Substitutions in a minibinder designed against a Lutibacter TonB-dependent receptor

The target was a TonB-dependent receptor from Lutibacter, and the sequence used may represent a single domain of it. The binding site lay across several strands and their neighbouring loops, where hydrophobic side chains sat alongside acidic ones.

Target sequence: MRLLVTTFLIFTSTFLYSQSFEVSSFFSDAPKNGKIEGVVLDNEVDNEPLAFATITVKNTDFETNSDLDGSFSFNLKPGNYILEVQFLGYEIIELHNVAVVAGNTLSIKQKLKALTLNTDISQVN

Starting sequence of the 74-residue binder: SSSMIEFLENLLKDNLEELGIEVPDDMSEEEIEEIVEKLAKALEERNGFEERIARKLSKNIIRMMIIEKREENQ

This is the structural model for those sequences.
């Protein structure tokens, strides 16, 4: 009885220590992420927020949608990114050279314009 | 196009179909406003959208559909 209990405690203690050490070592060696916070605004209606816009970090799998107040955020490794901003019936915008710095938050306000055809072959009645 | 945009487009077009509304390319501003109001109410009542958002999405899909029809008629 005592031997089985002692063996069990040693095994579980060793497992827990190993898990803690590996996580701690990995975390202490990794660079901190940076943050992007922003808001998507309507160019057509006096900077009204655009809910349900799509923001994509190009060449990554990261994508999010703006909230009811137009807000969005990303947590990303340090680097330079391109953000693509889309909204139903609006022009697509690419934001180039979005620099993410470890431990910092970049703040973005992005206006989007509604699609128009007034410069080509369509006319507004 | 993103999955959110495709979802919203399908949702809005499904509501138009259920309402029996067609969107010709030659509507007056008054006719457009009437359709936008009906569609926005459907989004509020059936899908739980806030009024401001429902009106904006409804305006956007109607404008897009008019633009698309005008491009098809070229």
């Amino acid at each position: 009885m005592r031997l089985l209990v002692t063996t069990f405690l040693i095994f579980t203690s060793t497992f827990l220590y190993s898990q803690s050490f590996e996580v701690s070592s990995f975390f202490s060696d990794a660079p901190k992420n940076g943050k992007i916070e922003g808001v998507v605004l309507d160019n057509e209606v006096d900077n009204e927020p655009l809910a349900f816009a799509t923001i994509t970090v190009k060449n990554t799998d990261f994508e999010t949608n703006s909230d009811l107040d137009g807000s969005f955020s990303f947590n990303l490794k340090p680097g330079n990114y391109i953000l693509e901003v889309q909204f139903l019936g609006y022009e697509i915008i690419e934001l180039h050279n979005v620099a993410v710095v470890a431990g910092n938050t970049l703040s973005i306000k992005q206006k989007l314009k509604a699609l128009t055809l007034n410069t080509d072959i369509s006319q507004v009645n | 196009s993103s999955s959110m945009i495709e979802f919203l487009e399908n949702l809005l077009k499904d509501n138009l179909e259920e309402l029996g509304i067609e969107v010709p390319d030659d509507m007056s501003e008054e006719e457009i406003e009437e359709i936008v109001e009906k569609l926005a109410k459907a989004l509020e009542e059936r899908n739980g959208f806030e009024e401001r958002i429902a009106r904006k999405l409804s305006k956007n899909i109607i404008r897009m559909m008019i633009i698309e029809k005008r491009e098809e008629n070229q």

All structures and binding outcomes here were computed, and none was confirmed by experiment. Each variant was made from the best design up to that point, called the current lead, and compared with it. Substitutions always refer to the binder.

In the starting model, the binder engaged the target mainly through its N-terminal end and its third helix. Binder Ser2 hydrogen-bonded to target Thr54, and Ile5 rested against target Gln86. Binder Met4, Phe49 and Ile53 gathered around target Phe52. Further along helix 3, binder Lys56 formed salt bridges with target Asp42 and Glu48, and the following turns ran past target Phe87 and Leu88 toward Leu117.

The first variant, L12F, enlarged a leucine in binder helix 1 that only grazed target Leu88. It was predicted to weaken binding greatly. The phenylalanine did pack against Leu88, as did binder Leu8 and Ile61, but binder Arg52 lost its packing with target Glu48. The ring may have rearranged its neighbours at a cost to the overall fit, so that the added hydrophobic contact brought no benefit.

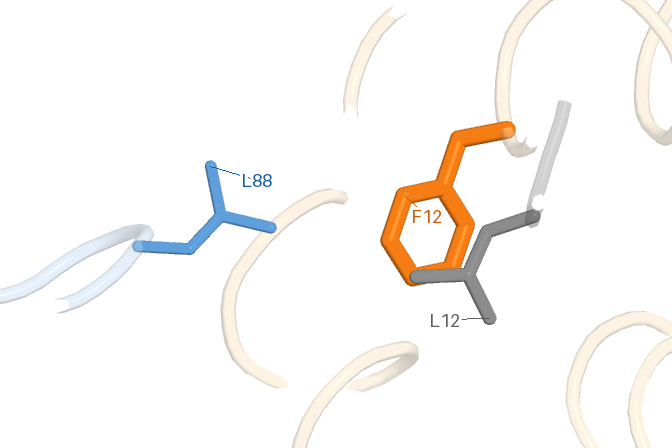
The L12F substitution beside target Leu88, with the old side chain in gray, the new one in orange and target residues in blue. These views use one predicted model apiece and draw its polar contacts as dashes; a bond that most other predictions lack is treated as absent in the text.

L8F placed the same ring one turn earlier in helix 1, where the leucine lightly touched target Phe52 and Leu88. This variant underperformed in silico by a wide margin. The new Phe8 lay against target Phe52, and binder Glu9 came into contact with target Leu88. These gains did not explain the result, although the position may be sensitive to side-chain shape.

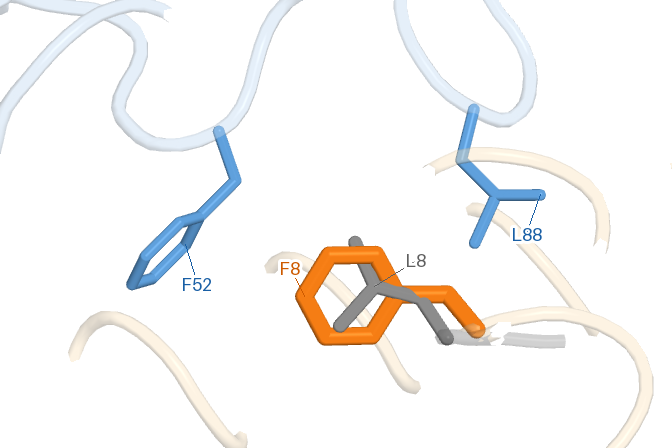
The L8F substitution with target Phe52 and Leu88.

In helix 3, M64Y replaced a methionine that lay against target Leu88 and Gly89. Predicted binding was sharply reduced. The tyrosine packed against target Leu115 instead, and binder Arg52 lost its hydrogen bond to the backbone of target Pro49. A rigid aromatic ring probably could not settle over the Leu88 and Gly89 loop as an aliphatic chain could.

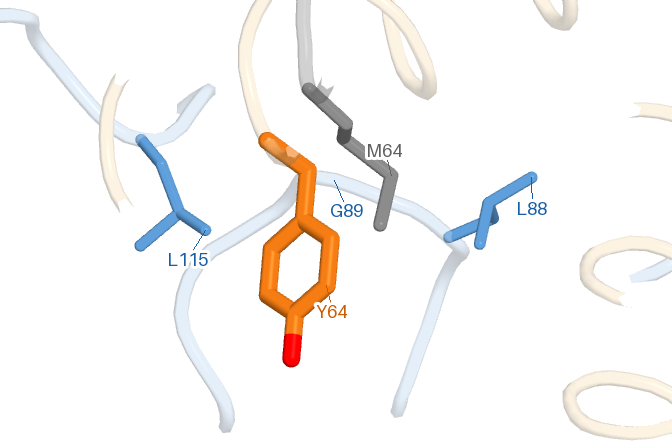
The M64Y substitution with target Leu88, Gly89 and Leu115.

M4P+E9Q+L12F+F49I changed three residues in helix 1 and one in the loop before helix 3. Binder Met4 had contacted target Phe52 and Asn65, Phe49 had also lain against Phe52, and Glu9 and Leu12 had brushed target Leu88. The combination was far inferior by the score, and no reliable binding pose emerged. It included L12F, already unfavourable alone, and altered two of the side chains around target Phe52, but the loss could not be apportioned.

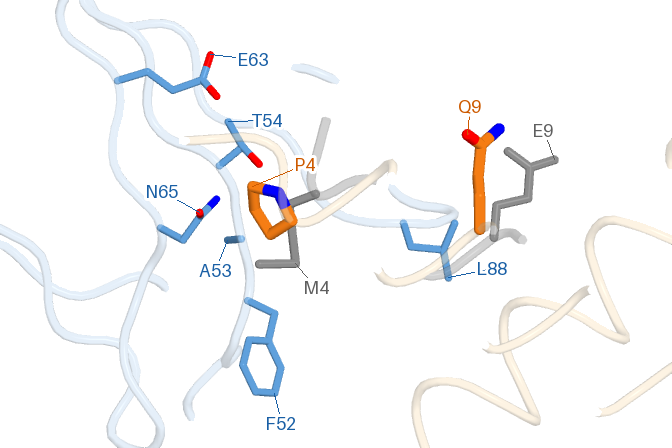
M4P and E9Q overlaid on the pose of the lead, near target Phe52, Asn65 and Leu88.

R63A removed a long, basic side chain from helix 3 that made only glancing contact with target Gly89, Tyr90, Ala114 and Leu115. The substitution was predicted to weaken binding. Both the alanine and binder Ile32 now touched target Ile121. The arginine's reach or charge may have been more useful than its light contacts suggested.

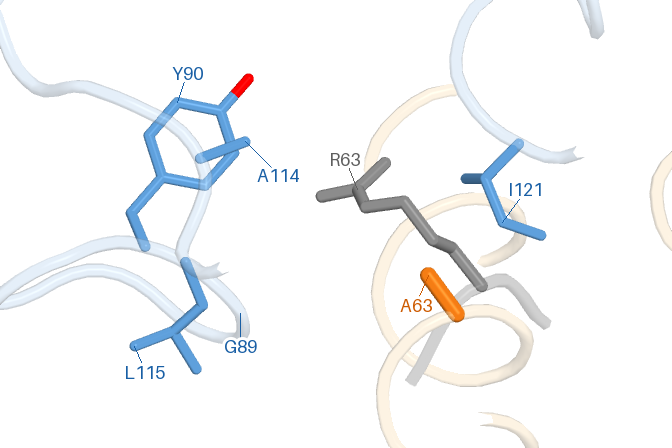
The R63A substitution with target Gly89, Tyr90, Ala114, Leu115 and Ile121.

Next came L8E+R52Y+L57V+E71R. Binder Arg52 had formed a salt bridge with target Glu48 and a hydrogen bond to the backbone of target Pro49, while Leu57 had packed against target Phe87. Binder Leu8 had grazed target Phe52 and Leu88, and Glu71 had no persistent contact. The variant underperformed severely in silico and could not be placed on the target with confidence. Removing a charge pair, shortening a hydrophobic side chain and putting an acid beside nonpolar residues could each have contributed.

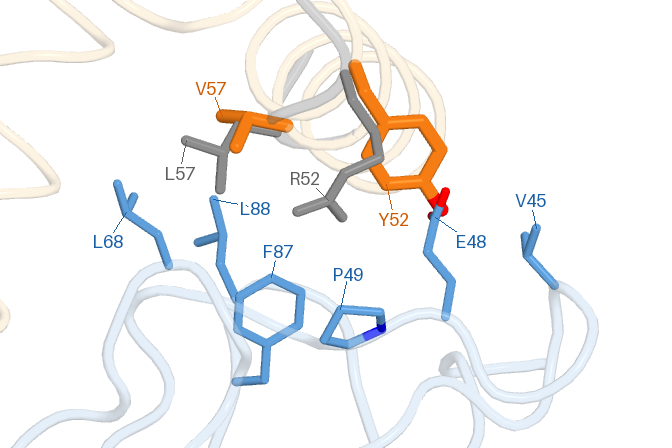
R52Y and L57V overlaid on the pose of the lead, near target Glu48, Pro49, Phe87 and Leu88.

R55K exchanged one basic residue for another at a helix 3 position with no lasting target contact. Predicted binding was essentially unchanged. The lysine likewise stayed clear of the target, as might be expected for a conservative change outside the interface, and it was not retained.

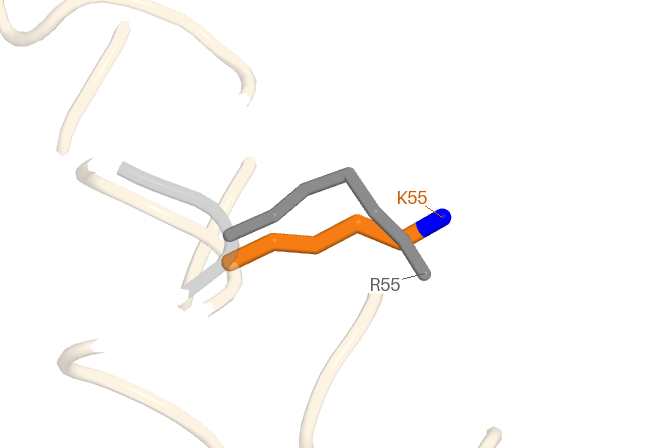
The R55K substitution, with no target residue close enough to be shown.

N60S shortened a polar residue in the middle of helix 3, where the asparagine hydrogen-bonded to the backbone of target Leu88 and packed against Leu88 and Tyr90. This variant outperformed the starting design in silico and became the current lead. The serine kept the hydrogen bond and the Leu88 contact but no longer packed against Tyr90, while neighbouring binder Ile61 gained contact with Leu88. The smaller side chain probably let the helix sit more snugly against this loop while still satisfying its backbone.

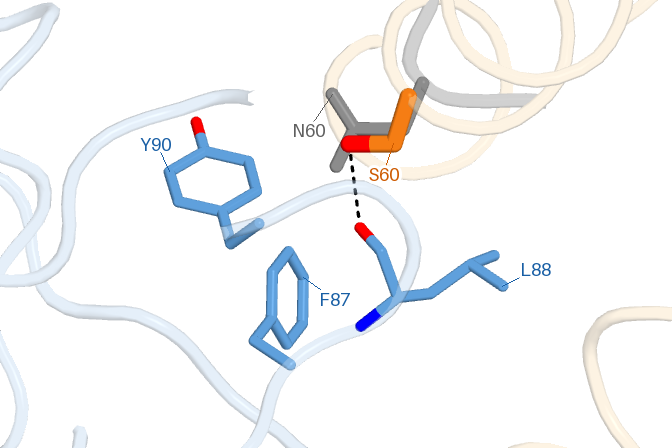
The N60S substitution with target Phe87, Leu88 and Tyr90.

M27F+S60A+M65Q+I67L was built on that lead. Binder Ser60 had supplied the hydrogen bond to target Leu88, and Ile67 had lain against target Leu115 and Leu117, whereas neither methionine had steady contact with the target. Predicted binding was greatly reduced, with no dependable pose. Alanine lacks the serine hydroxyl, which offered one plausible cause, but the methionine substitutions might also have disturbed the binder's own packing.

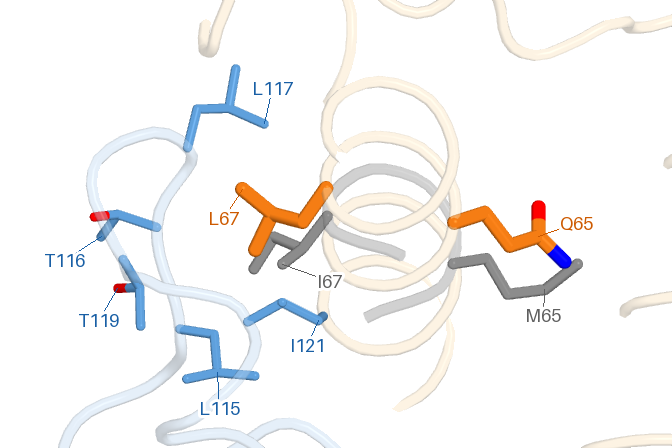
I67L and M65Q near target Leu115, Thr116 and Leu117.

L11I swapped leucine for its branched isomer at a helix 1 position that did not regularly touch the target. The variant was on a par with the current lead by the score. The isoleucine made no steady contact either, and it was not carried forward.

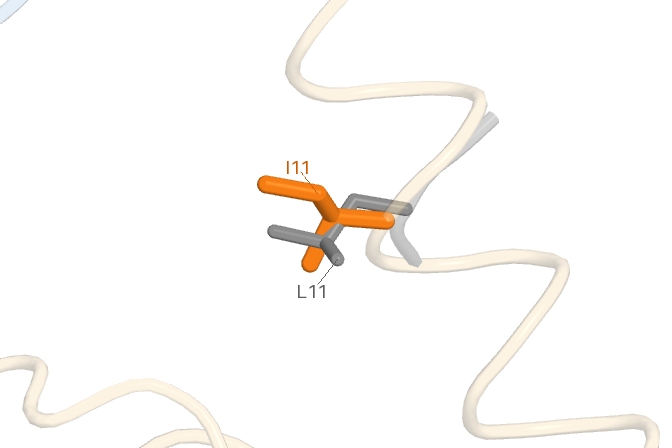
The L11I substitution, with no target residue within drawing range.

S3P+M64L+I67L+E68R altered the start of helix 1 and the far end of helix 3. Binder Met64 had packed against target Leu88 and Gly89, and Ile67 against target Leu115 and Leu117, while Ser3 and Glu68 had no consistent contacts. The combination was predicted to strengthen binding, and all four substitutions joined N60S in the current lead.

In the new model, binder Leu67 spanned target Leu115, Thr116 and Leu117, and Leu64 lightly touched target Leu88, Gly89 and Leu115. Binder Pro3 grazed target Glu63, and Arg68 remained out of contact. Elsewhere, binder Ile5 reached target Phe87, Lys56 switched its salt bridge from target Glu48 to Glu44, and Lys59 also paired with Glu44. Broader packing by Leu67 and a more positive binder facing an acidic site may both have helped, but no substitution was tested alone.

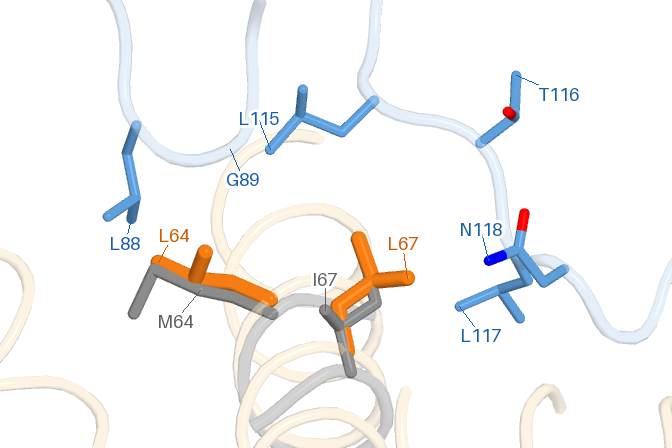
I67L and M64L with target Leu88, Gly89, Leu115, Thr116 and Leu117.

I66R introduced a charge where an isoleucine in helix 3 packed against target Leu117. The variant was much inferior by the score. The arginine still contacted Leu117, now joined by binder Arg70, but the pose shifted. Binder Lys56, Lys59 and Arg63 all lost their salt bridges with target Glu44, and Lys56 returned to Glu48. A compact hydrophobic residue at position 66 apparently helped hold the helix in register with Glu44, and extra positive charge was no substitute.

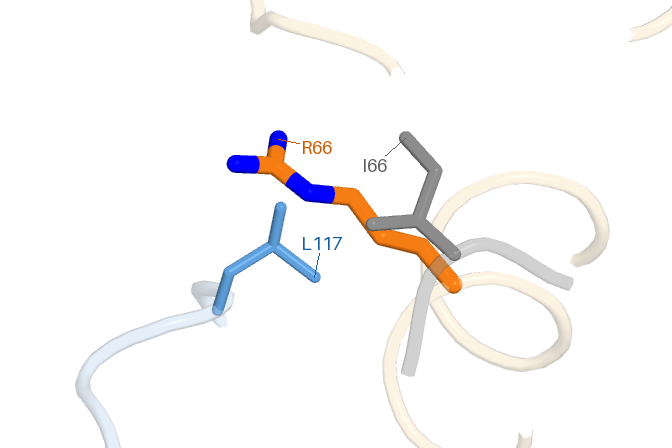
The I66R substitution beside target Leu117, with the lead overlaid on the variant's pose.

In L12F+R63D+I66V+L67P, three of the changes fell late in helix 3. In the current lead, binder Arg63 paired with target Glu44, hydrogen-bonded to the backbone of target Leu115 and packed against Leu115 and Leu117. Binder Ile66 and Leu67 covered the same stretch of the target, and Leu12 grazed target Leu88. A large reduction in binding was predicted, and no credible pose was found. Aspartate would be expected to repel Glu44 and proline to disrupt the helix, but with L12F and I66V also present, no single cause could be assigned.

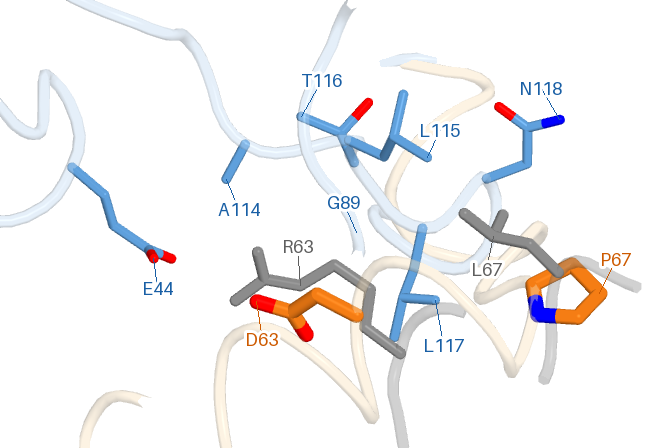
R63D and L67P overlaid on the pose of the lead, near target Glu44, Leu115, Thr116 and Leu117.

L8I+K56Y+L57I+I61L combined three exchanges between leucine and isoleucine with the replacement of a central lysine. Binder Lys56 had formed salt bridges with target Asp42 and Glu44, hydrogen-bonded to Tyr90 and packed against Leu50, Phe87 and Tyr90. Binder Leu57 had contacted target Phe87, Ile61 had contacted Leu88, and Leu8 had brushed Phe52. The variant fell far short of the current lead in silico.

The tyrosine kept the packing with target Leu50 and Phe87 and hydrogen-bonded to the backbone of Ala51, but it could not form salt bridges, and binder Lys59 and Arg63 also lost Glu44. Binder Ile57 still met target Phe87, while Ile8 and Leu61 only grazed target Leu88, against which binder Glu9 now packed. Loss of the charge network was a likely contributor, though K56Y was not isolated.

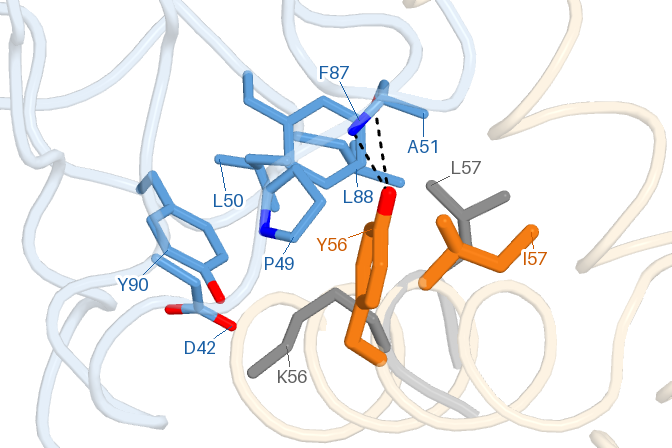
K56Y and L57I with target Asp42, Leu50, Ala51, Phe87 and Tyr90.

N47R added a positive charge in helix 2, at an asparagine with no sustained target contact. Predicted binding remained about the same. The arginine found no steady partner, suggesting that charge at this position mattered little, and it was not kept.

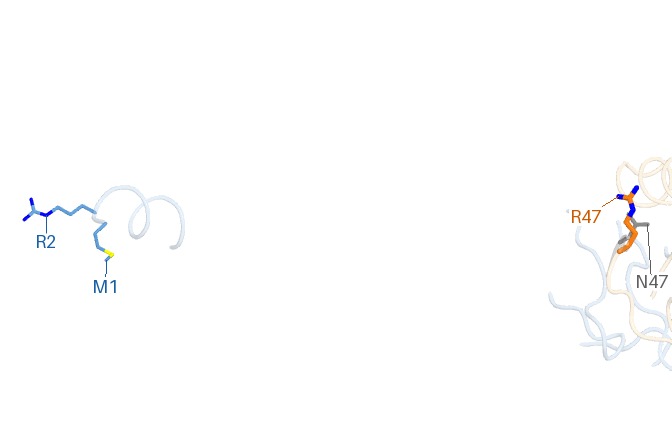
The N47R substitution with target Met1 and Arg2.

S1P+P3A+E9D+R52Q changed three peripheral residues and one in helix 3. Binder Ser1, Pro3 and Glu9 had lightly touched target Gln86, Glu63 and Leu88, respectively. Binder Arg52 had packed against target Glu48 and hydrogen-bonded to the backbones of Pro49 and Leu68. The set was predicted to weaken binding substantially.

Binder Gln52 only brushed target Glu48 and made neither hydrogen bond. Ala3 and Asp9 kept their light contacts, while Pro1 had none. Binder Ile5 lost target Phe87, Lys56 and Lys59 lost target Glu44, and Lys56 paired with Glu48 again. Glutamine was probably too short to replace the arginine as an anchor, although the other substitutions may have shared responsibility.

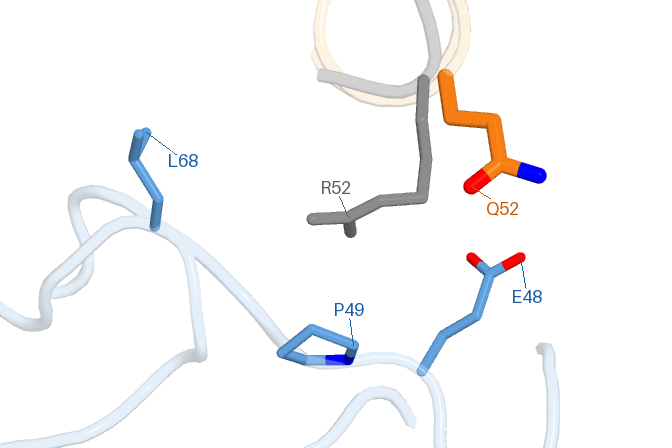
The R52Q substitution with target Glu48, Pro49 and Leu68.

F49L reduced the size of the binder loop residue that lay against target Phe52. The variant performed comparably to the current lead in silico. The leucine made only slight contact with Phe52, suggesting that the aromatic pairing was dispensable, but the substitution was not adopted.

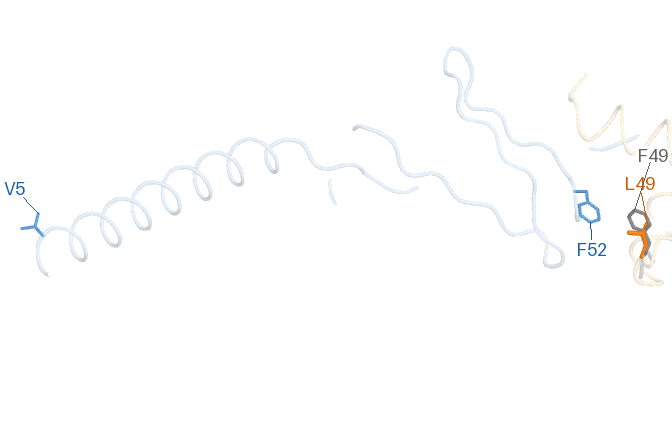
The F49L substitution with target Val5 and Phe52.

The best design overall therefore carried S3P+N60S+M64L+I67L+E68R. It was far superior to the starting design by the score, and its interface was predicted with confidence.

Final binder sequence: SSPMIEFLENLLKDNLEELGIEVPDDMSEEEIEEIVEKLAKALEERNGFEERIARKLSKSIIRLMILRKREENQ

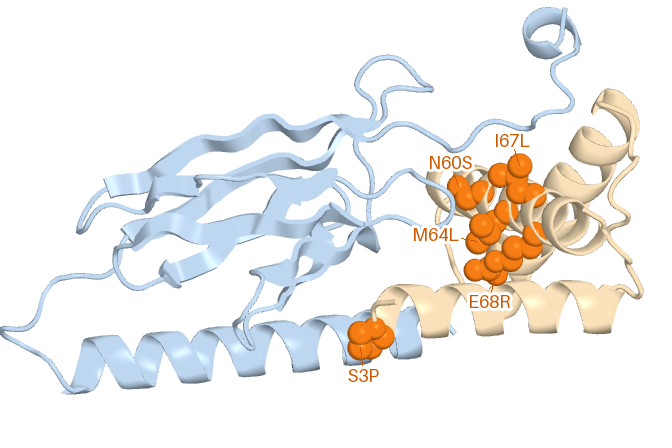
The final complex, with the target in pale blue, the binder in pale orange and side chains that differ from the start as orange spheres.

Taken together, the predictions favoured a binder whose third helix combined basic and aliphatic side chains. Binder Lys56, Lys59 and Arg63 converged on target Glu44, with Lys56 also reaching Asp42, and Arg52 gripped the backbone at target Pro49 and Leu68. Position 60 was best served by a small hydrogen-bonding residue facing the backbone of target Leu88. Aliphatic residues at binder positions 57 and 61 covered target Phe87 and Leu88, and those at 66 and 67 covered the segment from Leu115 to Leu117. Binder Ser2, Met4, Ile5 and Ile53 completed the interface around target Phe52, Thr54 and Gln86, though none was tested singly.

The predictions argued against aromatic rings at binder positions 8, 12 and 64, arginine at 66 and truncation of Arg63. Replacing Arg52, Lys56 or the Ser60 hydroxyl also appeared unfavourable, although that evidence came only from combined substitutions. The changes tried alone at positions 11, 47, 49 and 55 were tolerated without gain. Overall, the models favoured a close fit along helix 3 with its salt bridges intact over added bulk at the interface.